The target is a nuclear transport factor 2 family protein from Propionibacteriales.

Target sequence: MEAAVNKQAAINGYAAFSAMDPEAAMKDISDSILWVVGGNNLLTGEYVGKQAVGDLWMKIVEKGFKTTPREFIAEGDKVVVLCDTELDGELGQTADVLSYDAEGKLVRFDTFGDEAVLDRVFPI

Starting minibinder sequence: GLTREQRRRIRRLRREVIAVYRRVAARQKARADGERDREDEAARRLELFKFVFSFVKALRQAKTEADLRALEESLREFGREQ

The predicted pose of the binder on its target:
């Protein structure tokens, strides 16, 4: 969709997740969502579909995950979100890259900057 | 503020609601055996997500022993209904 529309969808999604409203948080997520977790940890891999993403969300919520977006940068079909995070009491920062389709649905989510924290909190 | 014991109970309750999530989600998946059953599973999974997120939100907002007791009861009741 247009960058401004994608940006607003991202803003709404992060606000809904912070409010612990999963239906609202998933409103603009595609049924074909690909959510990618990097690093070398128990979560590392690809999560396809809303159920798998929800299962991933449960694992990080169990460890007290919180994210506070500081800036949304939209261009083309992508939104980059710069976030301050907390996980298992450790503070961190991420850049999340969100890719949207022509219907304005999130089809891919990549997070960068959290690999060392994830490796420590979810050790193999 | 909350006592050290109450903070430990909050961490325990957070683990417990996630454990309930895992057990219920696994039972839902094991019962699905067709396209209509998968659609019903998706709706049930969304309701499960809603309960868990609402419970975690309430845990983050808990301020009193009464708040913790109410959350413990709601988790037991939810578990019985599944």
């Amino acid at each position: 969709m247009e960058a401004a529309v994608n940006k607003q969808a991202a803003i709404n999604g992060y606000a809904a997740f912070s409010a612990m409203d999963p239906e609202a948080a998933m409103k603009d997520i595609s049924d074909s969502i690909l959510w990618v977790v990097g690093g070398n940890n128990l979560l590392t891999g690809e999560y396809v579909g809303k159920q798998a993403v929800g299962d991933l969300w449960m694992k990080i919520v169990e460890k007290g995950f919180k994210t506070t977006p500081r800036e949304f940068i939209a261009e083309g079909d992508k939104v980059v979100v710069l976030c301050d995070t907390e996980l298992d009491g450790e503070l961190g920062q991420t850049a999340d890259v969100l890719s949207y389709d022509a219907e304005g649905k999130l089809v891919r989510f990549d997070t960068f900057g959290d690999e060392a924290v994830l490796d420590r909190v979810f050790p193999i | 503020g909350l006592t050290r014991e109450q903070r430990r109970r909050i961490r325990r309750l957070r683990r417990e609601v996630i454990a309930v999530y895992r057990r219920v989600a696994a039972r839902q998946k094991a019962r699905a055996d067709g396209e209509r059953d998968r659609e019903d599973e998706a709706a049930r999974r969304l309701e499960l997500f809603k309960f868990v997120f609402s419970f975690v939100k309430a845990l983050r907002q808990a301020k009193t022993e009464a708040d913790l007791r109410a959350l413990e009861e709601s988790l037991r009741e939810f578990g019985r209904e599944q």

All structures, and all judgements of whether a replacement strengthens, weakens or preserves binding, are computed rather than measured.

The first round makes the replacement Arg45→Asn, and the binder's predicted hold on the target is neither tighter nor looser. Arg45, on the binder's second helix, lies against target Gln51 and forms a salt bridge with target Asp55. The shorter, neutral asparagine gives up the bridge but keeps the contact with Gln51 and adds a hydrogen bond to it, so one polar interaction may compensate for the other. The starting design remains the template, the best design so far, on which each round is built.

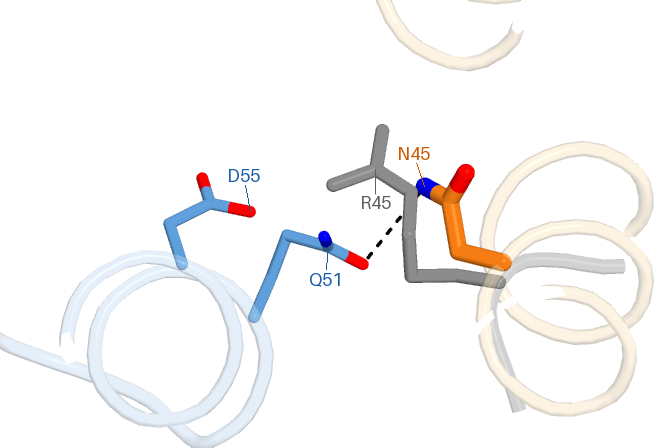
Arg45→Asn beside target Gln51 and Asp55, with the old side chain in gray, the new one in orange and target residues in blue. Only one of the repeated predictions is pictured each time, with dashes for its possible hydrogen bonds; the discussion ignores those that don't recur across predictions.

With Ile18→Arg + Glu41→Asp + Phe53→His applied, predicted binding is greatly reduced. In the template, Ile18 of the first helix rests on target Met58 and Glu62. On the second helix, Glu41 only grazes target Gln51, whereas Phe53 sits among target Phe17, Met20, Pro22, Trp57 and Met58. The variant cannot be placed reliably on the target, so its contacts are unknown. Putting polar side chains against this largely hydrophobic surface is a plausible cause, although no single replacement can be blamed.

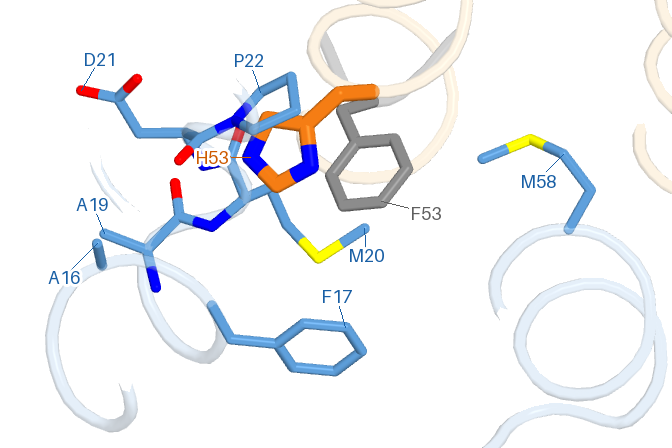
Phe53→His, with the variant laid onto the template's pose, among target Ala16, Phe17, Ala19, Met20, Asp21, Pro22 and Met58.

Against the target, Lys29→Asp is predicted to make for a better binder. Lys29, on the binder's first helix, has no stable partner, while the aspartate forms a hydrogen bond with target Gln51. A carboxylate is a good acceptor for a glutamine amide, but the replacement also reverses the charge at this position, and either effect could underlie the gain. The variant becomes the template.

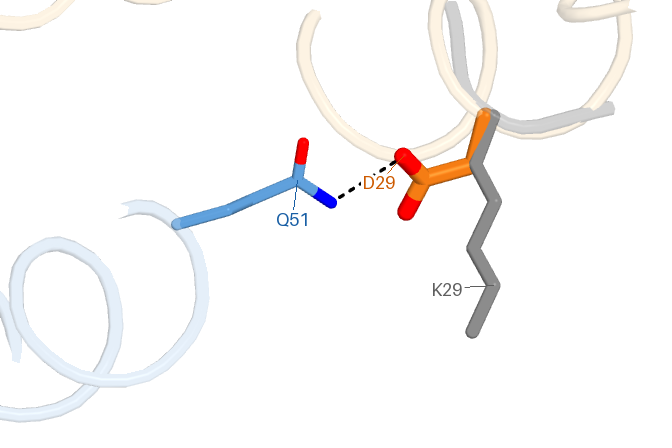
Lys29→Asp with target Gln51.

With Leu46→Met, the modelled association with the target seems to improve. Leu46, on the binder's second helix, contacts only target Glu23, whereas methionine reaches target Pro22 as well. Its unbranched, flexible chain probably settles more easily against the nonpolar proline ring. Met46 is carried forward alongside Asp29.

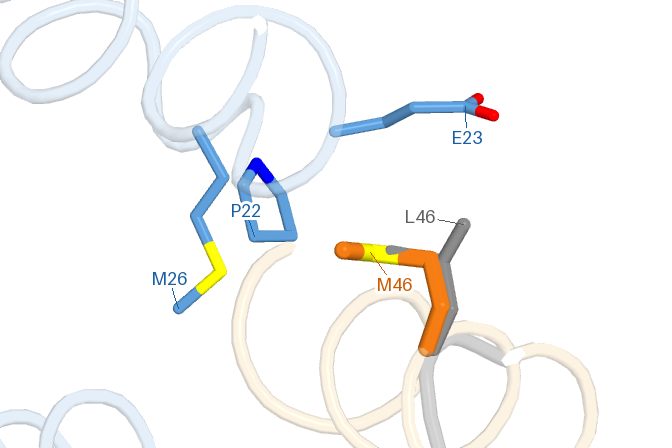
Leu46→Met with target Pro22, Glu23 and Met26.

It seems from the prediction that the Arg45→Phe variant binds less strongly than the template. The ring still lies against target Gln51, but the salt bridge to target Asp55 is gone. Elsewhere, binder Tyr21 loses its packing against Asp55, and binder Lys57 its hydrogen bond to the backbone of target Ala19. Asparagine gives up the same bridge without penalty, so the likelier difficulty is that phenylalanine offers no polar interaction in exchange. The template keeps Arg45.

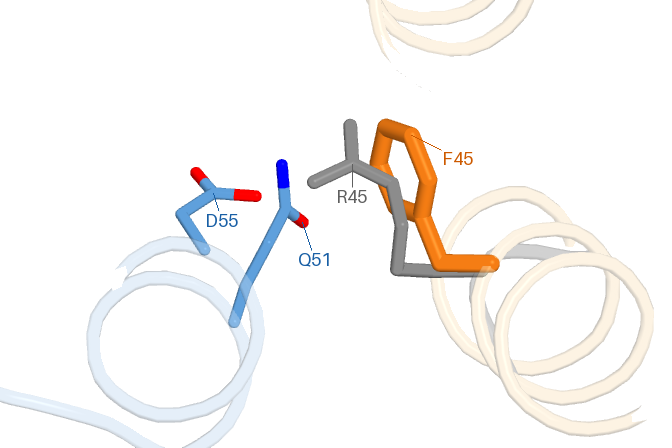
Arg45→Phe with target Gln51 and Asp55.

Following Val24→Ile, the target is expected to be bound about as well as by the template. Neither side chain at this first-helix position makes lasting contact with the target. Binder Phe53 gains a contact with target Val61 while binder Phe49 loses one with target Met26, to no evident net effect, and the replacement is not kept.

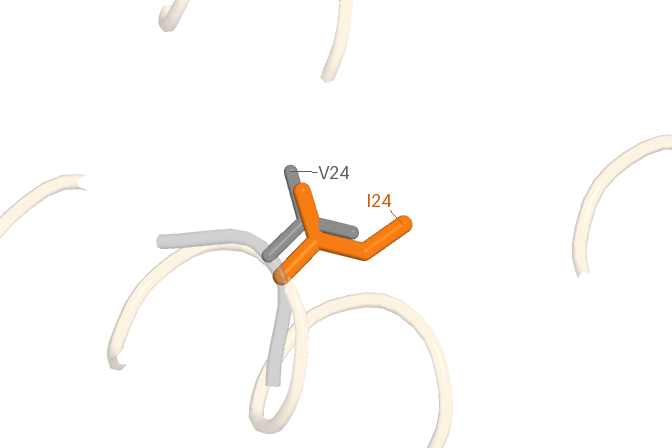
Val24→Ile, with no target residue near enough to be drawn.

The next round brings Lys57→Arg, which leaves the computed hold on the target essentially unchanged. Both long, basic side chains extend from the second helix to lie along target Met20. Arginine here lacks the lysine's hydrogen bond to the backbone of target Ala19, and binder Tyr21 again loses its packing against target Asp55. These two losses therefore appear tolerable, which suggests that they do not by themselves explain the Arg45→Phe result. Lys57 stays.

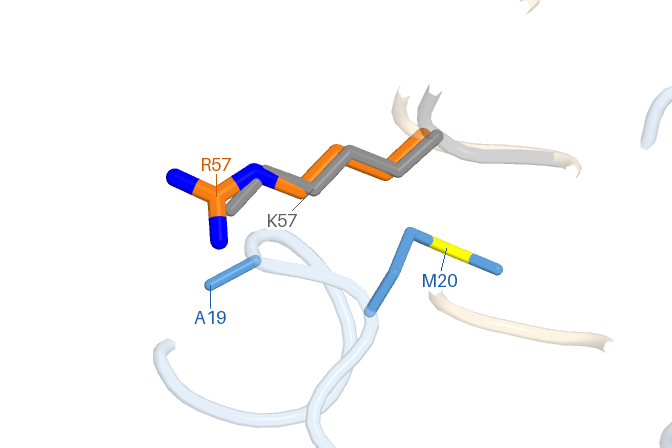
Lys57→Arg with target Ala19 and Met20.

With Ser54→Leu applied, binding is predicted to be maintained. Serine at this second-helix position only brushes target Met20, and leucine, though larger and more hydrophobic, does no more. Added nonpolar bulk presumably helps only where it can be buried against the target. Binder Tyr21 once more loses its packing against target Asp55, and the template stands.

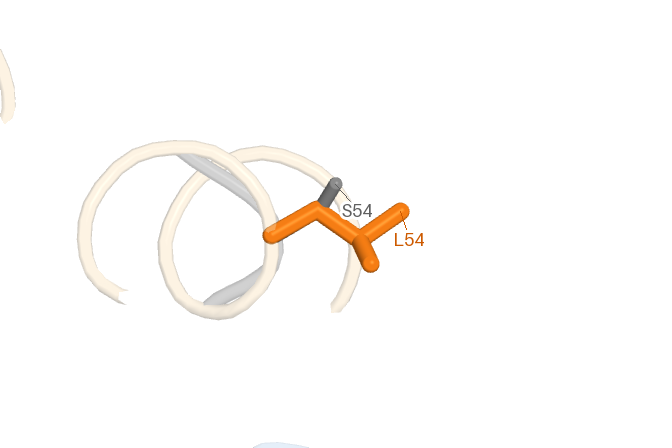
Ser54→Leu, with no target residue close enough to be shown.

Asp29→Asn makes for a binder of about the same predicted strength. The aspartate's hydrogen bond to target Gln51 dwindles to a glancing contact with asparagine. That bond is thus unlikely to be the whole reason for the earlier gain at position 29, which may owe more to removing the long, positively charged lysine. The template retains Asp29.

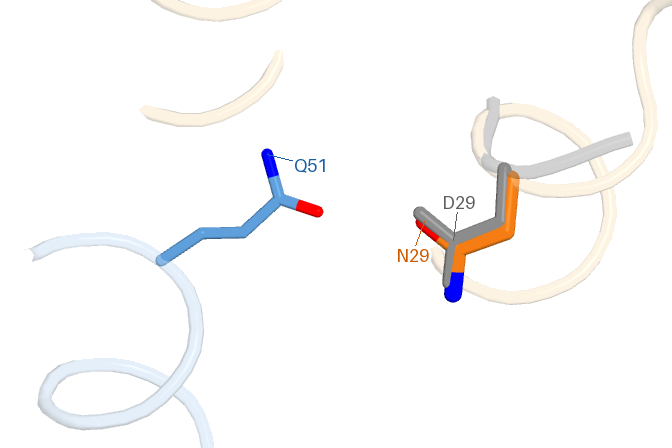
Asp29→Asn with target Gln51.

With Ile18→Val + Phe49→Glu + Arg60→Asn, the modelled association seems to hold. Valine preserves the isoleucine's contacts with target Met58 and Glu62. On the second helix, Phe49 covers target Pro22, Met26 and Gly54, while the glutamate lies against Pro22 and Met58. Binder Arg60 touches target Met20 and Lys66 and hydrogen-bonds to the backbone of target Phe65, whereas asparagine scarcely reaches Lys66. The hydrogen bonds from binder Arg14 to the backbone of target Glu62 and from binder Asp29 to target Gln51 also disappear.

The contacts do not readily explain why these losses cost so little. Relief of the repulsion between binder Arg60 and target Lys66 may offset some of them, but the round does not isolate that effect. None of the replacements is adopted here.

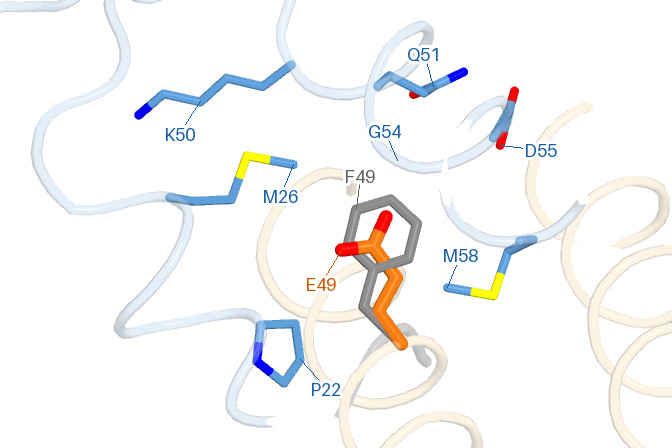
Phe49→Glu with target Pro22, Met26, Lys50, Gln51, Gly54, Asp55 and Met58.

Following Ile18→Thr + Lys50→His + Lys57→Tyr, the target is predicted to be bound far worse than by the template. The more polar threonine keeps the contact with target Glu62 but loses target Met58. Binder Lys50, on the second helix, rests on target Pro22 and forms a salt bridge with target Glu23, while histidine merely skims Pro22. Tyrosine lies against target Ala19 and Met20 without the lysine's backbone hydrogen bond.

The binder's phenylalanines also change partners, Phe49 exchanging target Met26 for Asp55 and Phe53 exchanging target Phe17 for Val61, and binder Asp29 loses its bond to target Gln51. The missing salt bridge and disturbed hydrophobic packing are both plausible causes, but their shares cannot be separated. The variant is discarded.

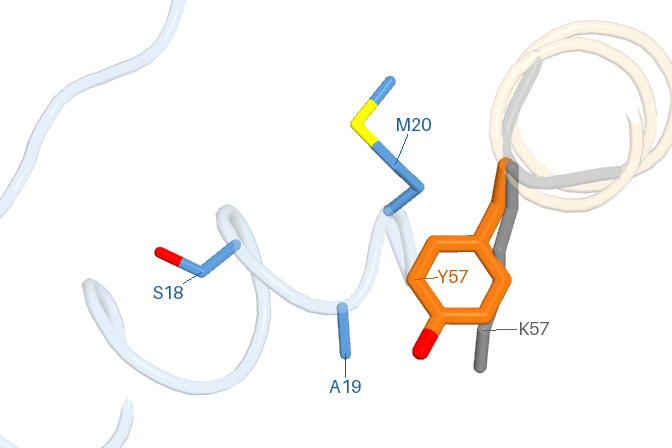
Lys57→Tyr with target Ser18, Ala19 and Met20.

The next round combines Ile18→Val + Arg22→Glu + Glu41→Leu, and the predicted hold on the target is tighter. Valine again maintains contact with target Met58 and Glu62. On the first helix, Arg22 forms a salt bridge with target Glu62, whereas the glutamate pairs with target Lys59, and binder Arg15 now comes to lie against Glu62. Glu41 has no persistent contact in the template, and leucine only grazes target Gln51.

The charge reversal is an appealing explanation, since it gives an arginine-rich helix an acidic partner for a target lysine, but no variant tests it alone. All three replacements pass into the template together.

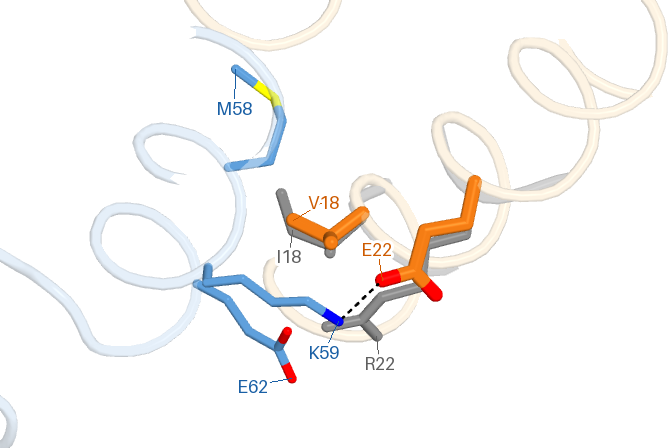
Ile18→Val + Arg22→Glu with target Met58, Lys59 and Glu62.

With Arg11→Lys applied, computed binding is maintained. The exchange conserves a positive charge on the first helix, at a position where neither residue steadily engages the target. There is little for the interface to gain or lose, and the template keeps Arg11.

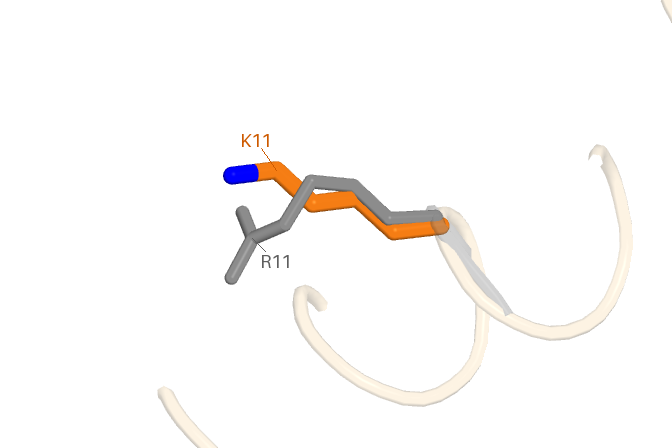
Arg11→Lys, with no target residue within drawing distance.

Against the target, Met46→Arg is predicted to make for a worse binder. In the current template, Met46 spans target Pro22, Glu23 and Met26, but arginine finds no stable contact, even with the oppositely charged Glu23. Binder Phe49 shifts from target Met26 to Met58, binder Lys57 loses its bond to target Ala19, and binder Arg14 picks up target Gly64. Taken with the leucine comparison, this suggests that the site rewards flexible nonpolar packing more than complementary charge. Met46 is retained.

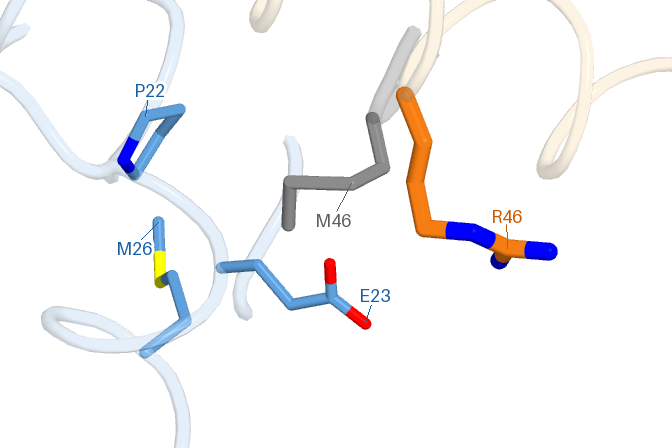
Met46→Arg with target Pro22, Glu23 and Met26.

With Ala43→Arg + Arg45→Asn + Ser74→Arg, the predicted association appears to hold. Position 43 on the second helix and position 74 on the third make no sustained target contact before or after. Asn45 again trades the salt bridge with target Asp55 for a hydrogen bond to target Gln51, and binder Tyr21 now bonds to Gln51 as well. The polar network seems to rearrange without net benefit, and the template is unchanged.

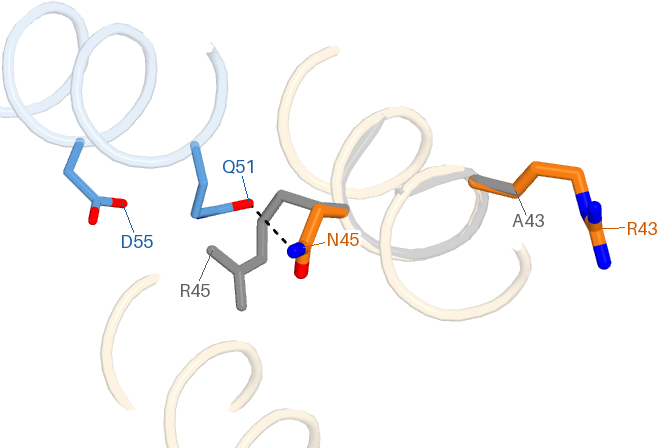
Ala43→Arg + Arg45→Asn with target Gln51 and Asp55.

It seems that the Arg15→Ala + Leu41→Ala + Lys57→Arg variant, as modelled, binds about as strongly as the template. Ala15 still touches target Glu62, and Ala41 gives up only the leucine's marginal contact with target Gln51. Arg57 this time reproduces both of the lysine's interactions, lying on target Met20 and bonding to the backbone of target Ala19. Large side chains thus appear dispensable at binder positions 15 and 41, but the variant is not adopted.

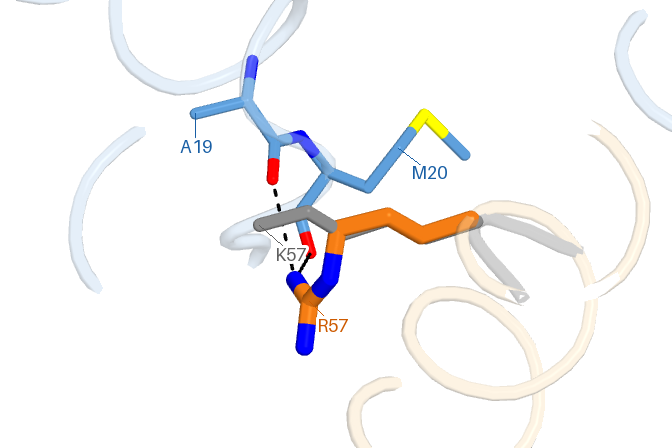
Lys57→Arg beside target Ala19 and Met20.

Following Arg45→Asn alone, the target is expected to be bound about as well as by the present template. The salt bridge to target Asp55 is lost, while binder Asn45 and Tyr21 each gain a hydrogen bond to target Gln51. The agreement with the first round suggests that this exchange is neutral in both backgrounds, without needing arginines at positions 43 and 74. Arg45 remains.

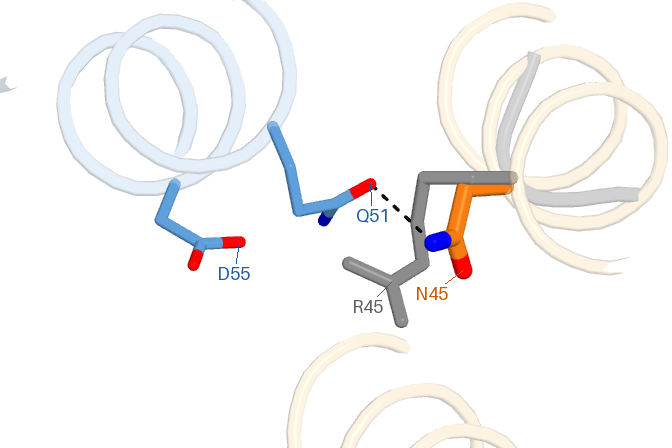
Arg45→Asn with target Gln51 and Asp55.

The best design overall carries Ile18→Val + Arg22→Glu + Lys29→Asp + Glu41→Leu + Leu46→Met. It is predicted to bind far better than the starting design, and its interface is modelled with confidence.

Final sequence: GLTREQRRRIRRLRREVVAVYERVAARQDARADGERDREDLAARRMELFKFVFSFVKALRQAKTEADLRALEESLREFGREQ

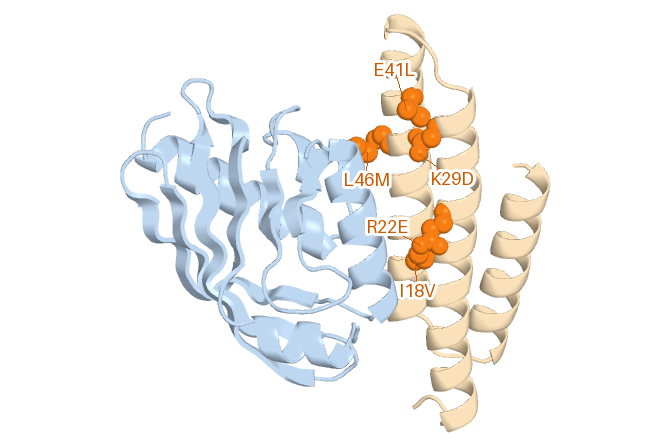
The whole final complex, with the target in pale blue, the binder in pale orange and the side chains that differ from the start as orange spheres.

The predictions favor a binder that covers the target's hydrophobic surface with nonpolar side chains, mostly from its second helix. Binder Phe53 lies at the center, against target Phe17, Met20, Pro22, Trp57, Met58 and Val61, supported by binder Val52 and Val56. Methionine is preferred to leucine or arginine at position 46, facing target Pro22, Glu23 and Met26, and either valine or isoleucine serves at position 18, over target Met58. Binder Phe49 extends this surface, although glutamate is tolerated there in one combination.

Around this core, the favored design matches the target's polar groups. Binder Lys50 pairs with target Glu23, binder Glu22 with target Lys59, and binder Tyr21 with target Asp55, while binder Arg14, Lys57 and Arg60 bond to the target's backbone. Position 45 accepts arginine or asparagine, position 57 lysine or arginine, and position 29 aspartate or asparagine in preference to lysine. The replacements tried at positions 11, 24, 43, 54 and 74 offer little.

The predictions disfavor phenylalanine at the polar position 45 and arginine at the nonpolar position 46. Most strongly, they disfavor the combinations that make position 18 polar while also replacing the binder's Phe53 or Lys50.